The binder lay across a strand-rich face of the target, where acidic and basic side chains stand close together, and reached over to a neighbouring edge of helix and loop that is greasier and partly aromatic. The target was a DUF5666 domain-containing protein, and the binder was a small helical protein. Every structure described here was computed, and whether each change strengthened or weakened binding was likewise a computer prediction, never tested by experiment.

Target sequence: MIHPALYPALLLLCLAACSRVPTPASPADASAGLPPDQAALIALPHDIKAKVSDPGQQTDQFCAQFKKYDAFSDWRGTVKDLRISTIDGTADLEIDIGRSIRLEAIIPKTDPVYGSLRGLTLGAPITVTGRFTHANNDADCLYYFGPFGVRLSALASH
Starting binder, the first incumbent: SPELIKQFDEKALAFINAIRKAKGLPLLKLDDPDPDLSVFTNEERMKLERKGRGLREYFADLGAPEIKKNNSPIVKKYFEKDENGQPILKQNQ

A model of the two together, with the target as the first chain:
Amino acid sequence: MIHPALYPALLLLCLAACSRVPTPASPADASAGLPPDQAALIALPHDIKAKVSDPGQQTDQFCAQFKKYDAFSDWRGTVKDLRISTIDGTADLEIDIGRSIRLEAIIPKTDPVYGSLRGLTLGAPITVTGRFTHANNDADCLYYFGPFGVRLSALASH
Amino acid sequence: SPELIKQFDEKALAFINAIRKAKGLPLLKLDDPDPDLSVFTNEERMKLERKGRGLREYFADLGAPEIKKNNSPIVKKYFEKDENGQPILKQNQ
């Protein structure tokens, strides 16, 4: 039986992430050097999951807190996936921002940030500034590990 | 387990319907037939595809199997792959 998380493309790109991600020794190590708001968000799903056993209550509690997240600056992450539409060139960028929490930016060719995508490779460290879209009546929070939709105003590769 | 499959379908449908509600479209039920996927923009399709992968990863860690015949037709329609192994919602394949 084929495991959904093991389909070939994902398995090739995220072997460590799919098989039991090598994690820092503690949550504090995973958050070291991150902006305080980034550290808070990446902890939130894990803290809720540890305290709340009912999946519906987990989602409700996360969504209540998630609505408070808006603009962010200089958040650190790695490129988890980048795909370019062959129809109109729109980019779909997925960013791991720590503890398996992910952001997603859908970036049209007309977006000023688009040029910053040049040369990005999977696993590349990046720094991003932007804000959460809260699109579709904040539906992103229904999957409280993400990905969460963002609109980027800046992206720097390292 | 059947309970995990049900939870998968319910979360998937809730996300699908959040997008449909924002567009003013009729909401779907798990047993509705063949939805018209052409109503989604390229951006919406890419987001749905990404969410589908994230949902599968989340439930895989809980022991849920891959998308199967047992999942709701609506959920399968949104997350199925075509004969070339491409997600049906993916507009750039």
């Amino acid at each position: 039986m084929i495991h959904p998380a093991l389909y070939p493309a994902l398995l090739l790109l995220c072997l460590a992430a799919c098989s039991r991600v090598p994690t820092p020794a503690s949550p504090a190590d995973a958050s070291a050097g991150l902006p305080p708001d980034q550290a808070a968000l990446i902890a939130l799903p894990h803290d809720i999951k540890a305290k709340v056993s009912d999946p519906g209550q987990q989602t409700d509690q996360f969504c209540a807190q998630f609505k408070k997240y808006d603009a962010f600056s200089d958040w650190r992450g790695t490129v988890k996936d980048l795909r370019i539409s062959t129809i109109d060139g729109t980019a779909d960028l997925e960013i791991d921002i720590g503890r398996s929490i992910r952001l997603e930016a859908i970036i049209p060719k007309t977006d000023p940030v688009y040029g910053s995508l040049r040369g990005l490779t999977l696993g590349a460290p990046i720094t991003v500034t932007g804000r959460f879209t809260h699109a579709n009546n904040d539906a992103d929070c229904l999957y409280y590990f993400g990905p969460f939709g963002v609109r980027l105003s800046a992206l720097a590769s390292h | 387990s059947p309970e995990l499959i049900k939870q998968f379908d319910e979360k998937a449908l809730a996300f699908i319907n959040a997008i449909r509600k924002a567009k003013g479209l009729p909401l779907l039920k798990l047993d509705d037939p063949d939805p018209d996927l052409s109503v989604f923009t390229n951006e919406e399709r890419m987001k749905l595809e990404r969410k589908g992968r994230g949902l599968r990863e989340y439930f895989a860690d809980l022991g849920a199997p891959e998308i199967k015949k047992n999942n709701s037709p609506i959920v399968k329609k949104y997350f199925e792959k075509d004969e070339n192994g491409q997600p049906i919602l993916k507009q750039n394949q």

On the target's strands, D81, D92, E94 and E104 supplied negative charge, with K80, R83 and R102 as basic neighbours and I106 as a greasy spot. The edge comprised N136, A139, D140, L142, Y143, Y144 and P147. Two binder helices did most of the covering: helix 1 ran along the edge, and helix 2 crossed the strands. Each mutant below was built on the incumbent and compared with it.

## Mutant 1: A12Q, R50F, I67A

Together, A12Q, R50F and I67A probably impaired binding, by prediction, so the incumbent stayed. In the incumbent, R50 on helix 2 formed salt bridges with the target's D81, D92, E94 and E104, while the backbone of A12 on helix 1 hydrogen-bonded to the target's Y143. I67, in a loop, had no lasting contact. The mutant's model was too uncertain to show new contacts. Phenylalanine carries no charge to answer those acids, which may have contributed, but the three mutations were not separated.

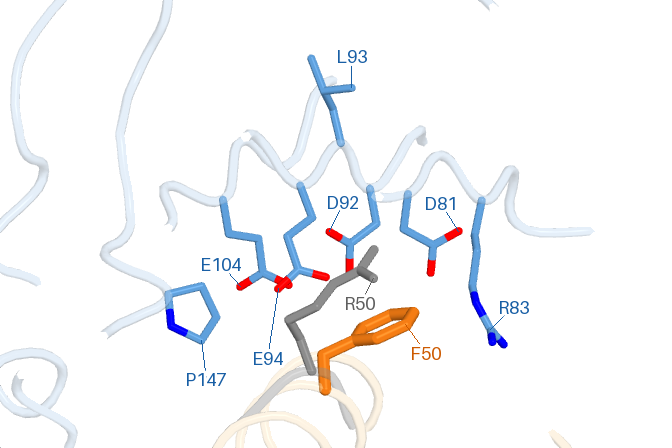
Close-up of R50F near target residues D81, D92, E94 and E104, with the old side chain gray, the new one orange and the target blue. Each close-up shows one of several predicted models, with close polar atoms joined by dashes; only those that persist from model to model count as bonds in the text.

## Mutant 2: A14Y, A18Y, K51I

For this binder, the combination of A14Y, A18Y and K51I was predicted to hinder binding, and it was dropped. A14 and A18, on helix 1, lightly met the target's edge: A14 at L142, A18 at N136 and A139. K51 on helix 2 paired with the target's D140, hydrogen-bonded to the backbone of D140 and P147, and lay against Y143. Isoleucine cannot make that charge pair, a plausible part of the loss. The model gave no dependable placement, so the shares of the three stayed unknown.

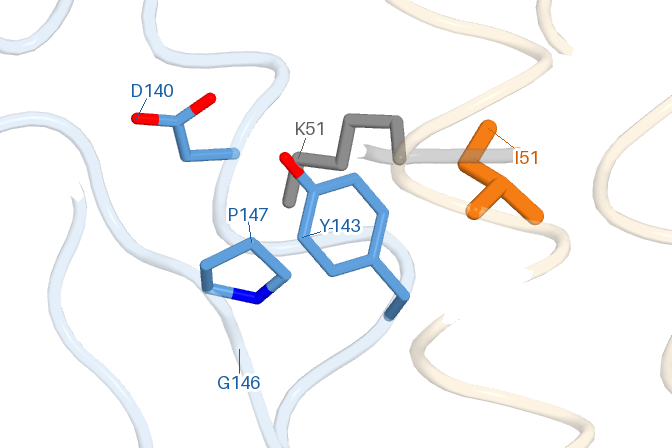
Close-up of K51I beside target residues D140, Y143, G146 and P147.

## Mutant 3: E49Y

The E49Y variant, assessed for binding to the target, was predicted to bind about as strongly as the incumbent, which was kept. On helix 2, E49 had formed a salt bridge with the target's R83; Y49 only grazed that arginine. The pose also shifted, and F15 lost its contact with the target's A139. Perhaps the aromatic ring made up for some of the lost charge pairing, though the contacts do not settle it.

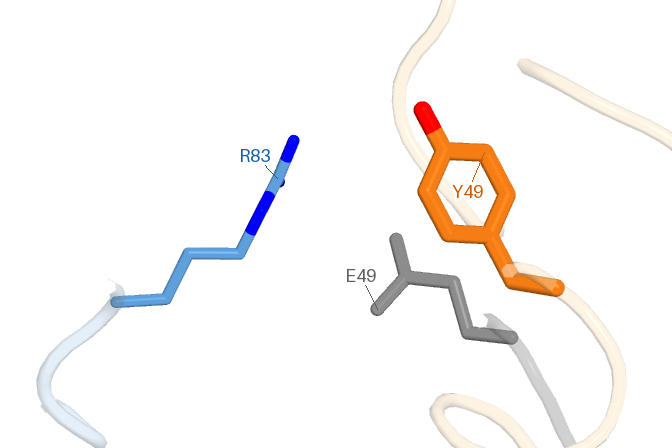
Close-up of E49Y beside target residue R83.

## Mutant 4: A14M, N42H, Q91F

Introducing A14M, N42H and Q91F into the binder was predicted to lower its affinity for the target, and the incumbent remained. A14 lightly met the target's L142, and N42, on helix 2, lightly met S85 and D88. Q91, in the tail loop, had no stable partner. The mutant's interface could not be modelled with confidence, so the contacts neither explain the result nor assign it to one mutation.

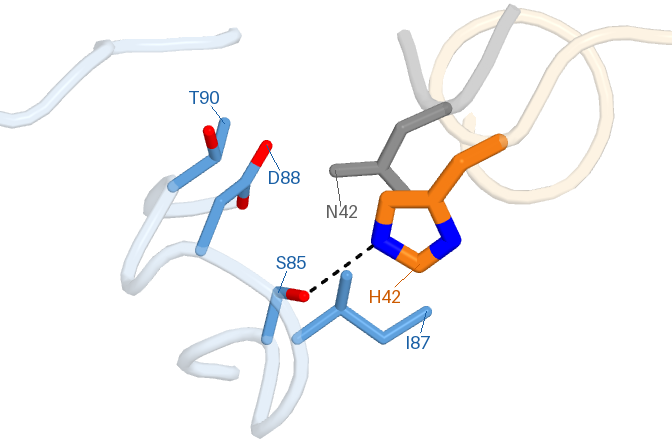
Close-up of N42H near target residues S85, I87, D88 and T90.

## Mutant 5: K47V, N71S

K47V with N71S probably improved binding, according to the prediction, and the pair became the new incumbent. On helix 2, K47 had formed a salt bridge with the target's D140. V47 rested against the target's I106 instead, a greasy side chain meeting another, which may suit this spot better. N71 sat in a loop away from the target, as did S71, so a role for K47V is the likelier reading, but the two were never tested apart.

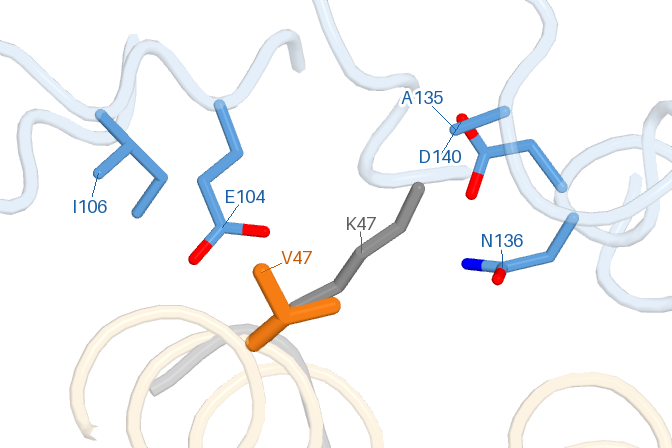
Close-up of K47V near target residues E104, I106, N136 and D140.

## Mutant 6: E44D

For this binder, E44D was predicted to hinder binding, and it was not carried forward. Neither E44 nor D44, on helix 2, had a lasting contact with the target. Elsewhere, the binder's E57 lost its salt bridge with the target's K80. That lost charge pair might account for some of the decline, but nothing at position 44 itself explains it.

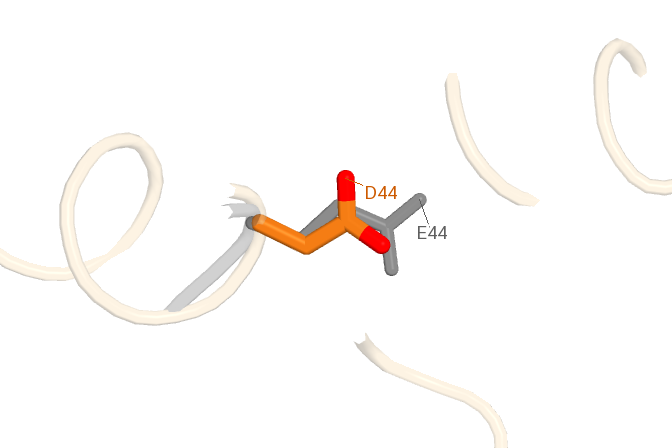
Close-up of E44D, with no target residue near enough to be drawn.

## Mutant 7: N42Y, E43K

When the N42Y and E43K variant was assessed for binding to the target, it was predicted to bind far more weakly than the incumbent, which stayed. N42 had lightly met the target's I87, while E43 lay against I106; both sit on helix 2. The new interface could not be placed reliably. E43K reverses a charge, which may have disturbed this mixed-charge surface, but the damage cannot be divided between the two.

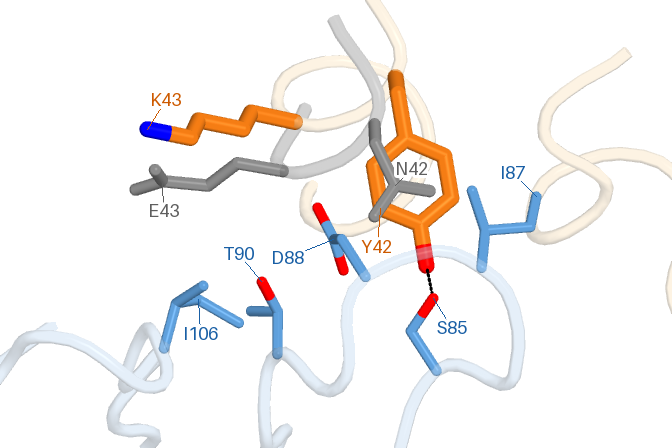
Close-up of N42Y and E43K near target residues S85, I87, D88, T90 and I106.

## Mutant 8: K90Q, N92D

Introducing K90Q and N92D into the binder was predicted to lower its affinity for the target, so neither was kept. Both positions lie in the tail loop and had no steady partner. Q90 came to graze the target's R83, while the binder's D92 still touched nothing lasting. E57 again lost its salt bridge with the target's K80, a possible cause, though the link to the loop is unclear.

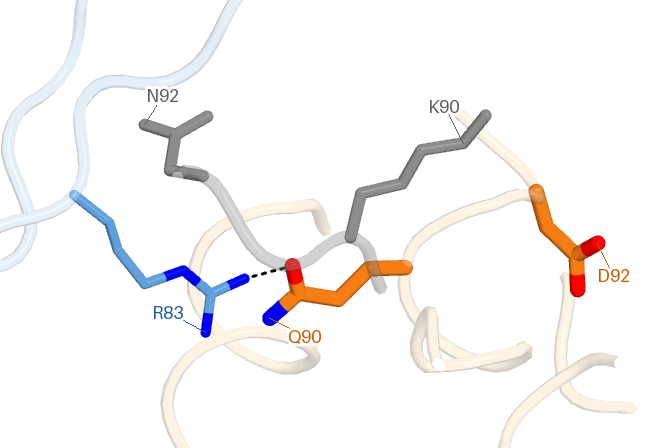
Close-up of K90Q and N92D beside target residue R83, with the old binder laid onto the new pose.

## Mutant 9: A14D

A14D probably impaired binding, by prediction, and the incumbent held. On helix 1, both A14 and D14 made only slight contact with the target's L142. Placing a charged side chain beside a greasy leucine is a likely reason. This mutation was tested alone, so the predicted loss belongs to it.

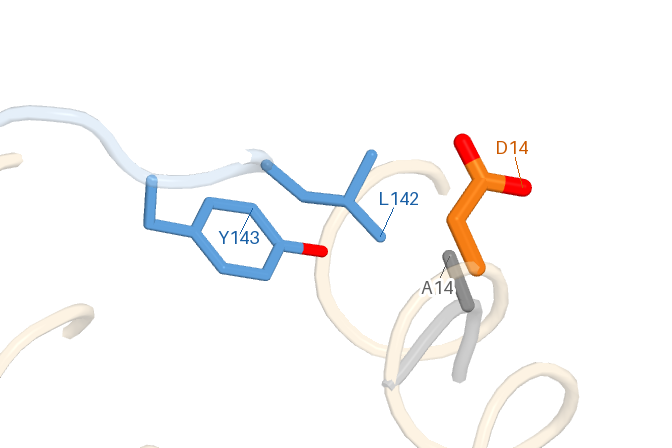
Close-up of A14D near target residues L142 and Y143.

## Mutant 10: G54A

For this binder, G54A was predicted to help binding greatly, and it was carried forward. On helix 2, G54 had only brushed the target's R102; A54 settled against P147. Elsewhere, the binder's A22 met the target's N136, and Y58 gained a hydrogen bond to the target's K49. Alanine generally suits a helix better than glycine, and its small methyl group offered P147 a nonpolar contact, so both may have helped.

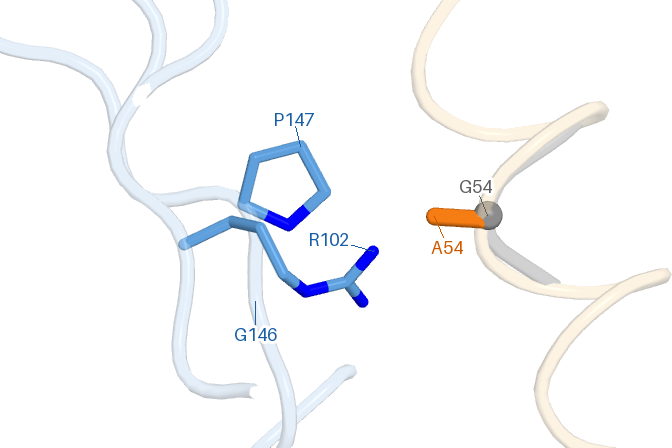
Close-up of G54A near target residues R102, G146 and P147.

## Mutant 11: N92V

Assessed for binding to the target, the N92V variant was predicted to bind about as strongly as the incumbent, which was retained. N92, in the tail loop, had lightly touched the target's L82, R83 and I84. V92 lay more firmly against all three and formed a backbone-to-backbone hydrogen bond with L82. These extra contacts brought no clear predicted gain, and the model does not show why.

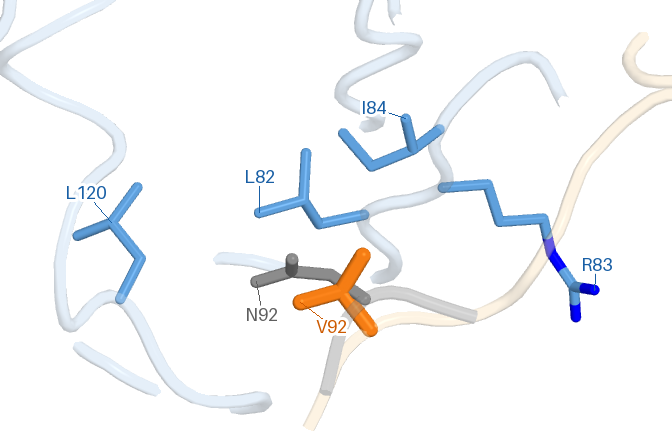
Close-up of N92V near target residues L82, R83, I84 and L120.

## Mutant 12: K81L

Introducing K81L into the binder was predicted to leave its affinity for the target about the same, and the incumbent stayed. Position 81, in a loop, had no lasting contact before or after. Nearby, the binder's E83 gained a contact with the target's R83, and N84 hydrogen-bonded to T86. Against that, M46 left T90 and Y58 lost its bond to K49. These gains and losses may have roughly cancelled.

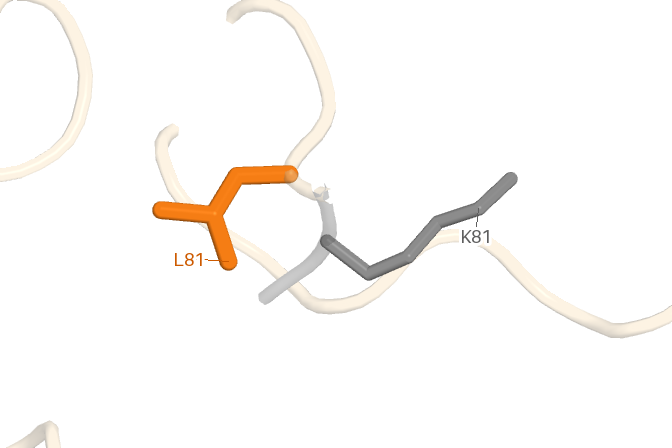
Close-up of K81L, with no target residue near enough to be drawn.

## Mutant 13: R50L, A54L

R50L and A54L together probably impaired binding severely, by prediction, and were dropped. R50 had paired with the target's D81, D92 and E94, and A54 had rested against P147. No reliable interface could be modelled for the mutant. Leucine has no charge to offer the acids, a likely contributor, but the bulkier L54 may also have mattered.

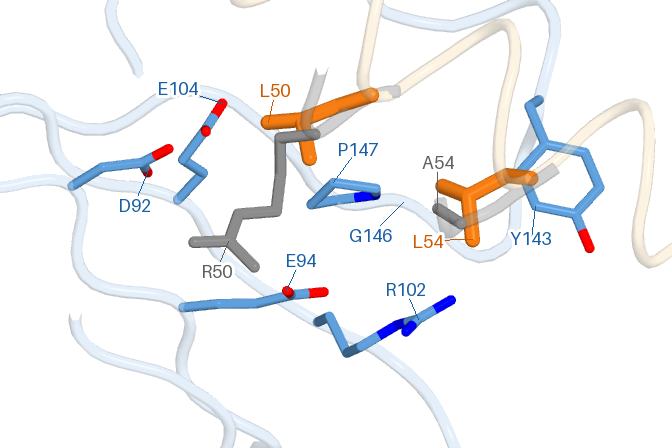
Close-up of R50L and A54L near target residues D92, E94, E104, Y143 and P147.

## Mutant 14: R50Y

For this binder, R50Y was predicted to hinder binding, and R50 was retained. Y50 still lay against the target's D92 and E104, but the salt bridges to D81, D92 and E94 were gone. An aromatic ring probably could not replace a positive charge among these acids. Here the mutation stood alone, so the predicted loss can be assigned to position 50.

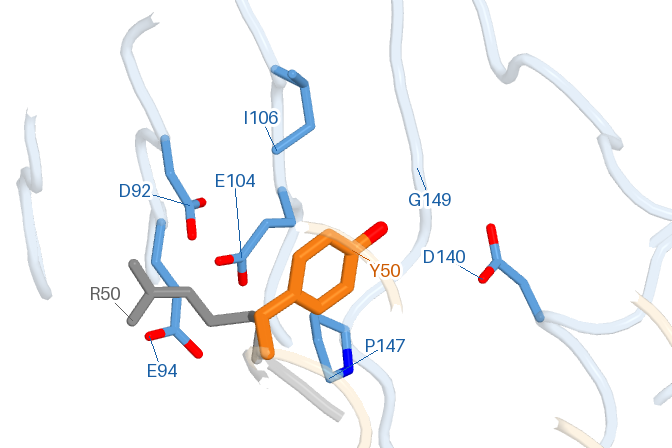
Close-up of R50Y near target residues D92, E94, E104 and P147.

## Mutant 15: F15Y, G52S, K68E

Assessed for binding to the target, the variant with F15Y, G52S and K68E was predicted to bind more strongly than the incumbent, and it took its place. On helix 1, Y15 kept F15's contacts with the target's A139 and Y143 and added a hydrogen bond to D140. That polar gain is a plausible reason. Positions 52, on helix 2, and 68, in a loop, had no steady contact before or after, yet their effects were not isolated.

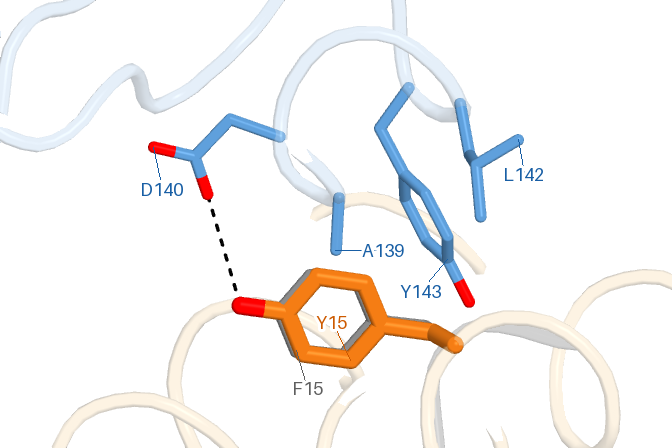
Close-up of F15Y near target residues A139, D140, L142 and Y143.

## Mutant 16: K90I

Introducing K90I into the binder was predicted to leave its affinity for the target about the same, so K90 stayed. K90 had grazed the target's I87; I90 grazed R83. The binder's Y58 gained a hydrogen bond to the target's Y144, while P87 and L89 lost their contacts with R83 and I87. Such exchanges may have balanced out.

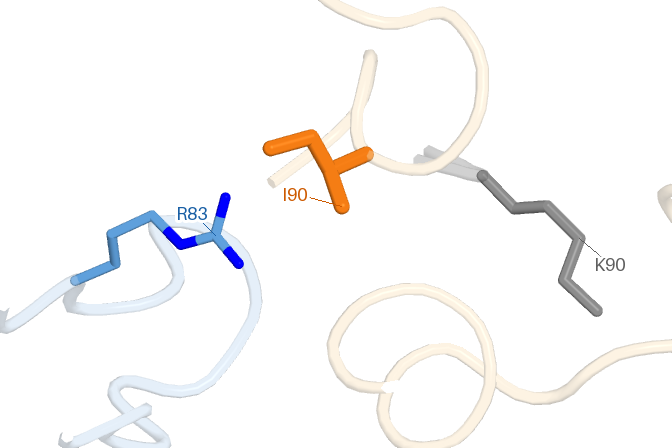
Close-up of K90I beside target residue R83, with the old binder laid onto the new pose.

## The final design

The best design was the incumbent after F15Y, G52S and K68E, which also carried K47V, N71S and G54A. It was predicted to bind far more strongly than the starting binder, through a confidently modelled interface.

Final sequence: SPELIKQFDEKALAYINAIRKAKGLPLLKLDDPDPDLSVFTNEERMVLERKSRALREYFADLGAPEIEKNSSPIVKKYFEKDENGQPILKQNQ

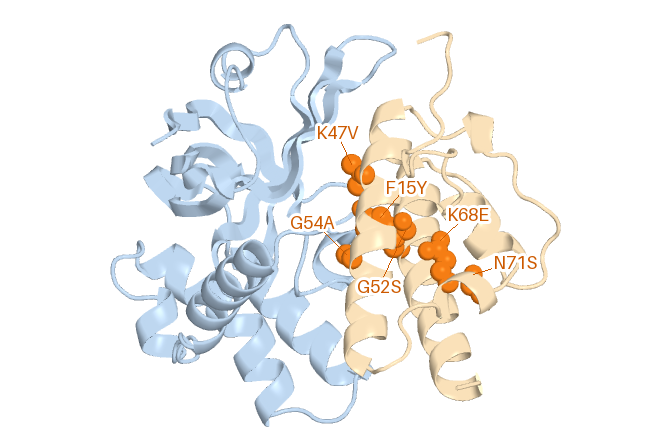
The whole final complex, with the target pale blue, the binder pale orange and the side chains that differ from the start shown as orange spheres.

## What this target wants from a binder

The predictions favor a positive charge at the center of helix 2. R50 faced the target's D81, D92, E94 and E104, and every replacement tried there fared worse: tyrosine alone, phenylalanine and leucine in company. K51 paired with D140 and is probably worth keeping, though K51I was tested only alongside other mutations.

Around that charged center, small or greasy side chains look suitable. Valine at 47 met I106, and alanine at 54 met P147; the alanine has the firmer support, having been tested alone. Leucine at 54 is doubtful, since it was tried only with R50L. On helix 1, an aromatic residue at 15 suits A139 and Y143, and tyrosine may add a useful bond to D140. Position 14, near L142, is best left as alanine: aspartate alone was predicted to hurt, and tyrosine and methionine appeared only in weaker combinations.

Other positions call for caution or allow freedom. E44D was predicted to hurt without a clear local cause, and changes at 42 and 43 came only in weaker combinations. E49Y, K81L, N92V and K90I were each predicted to be roughly neutral, so contacts gained in the tail loop should not be assumed to strengthen binding.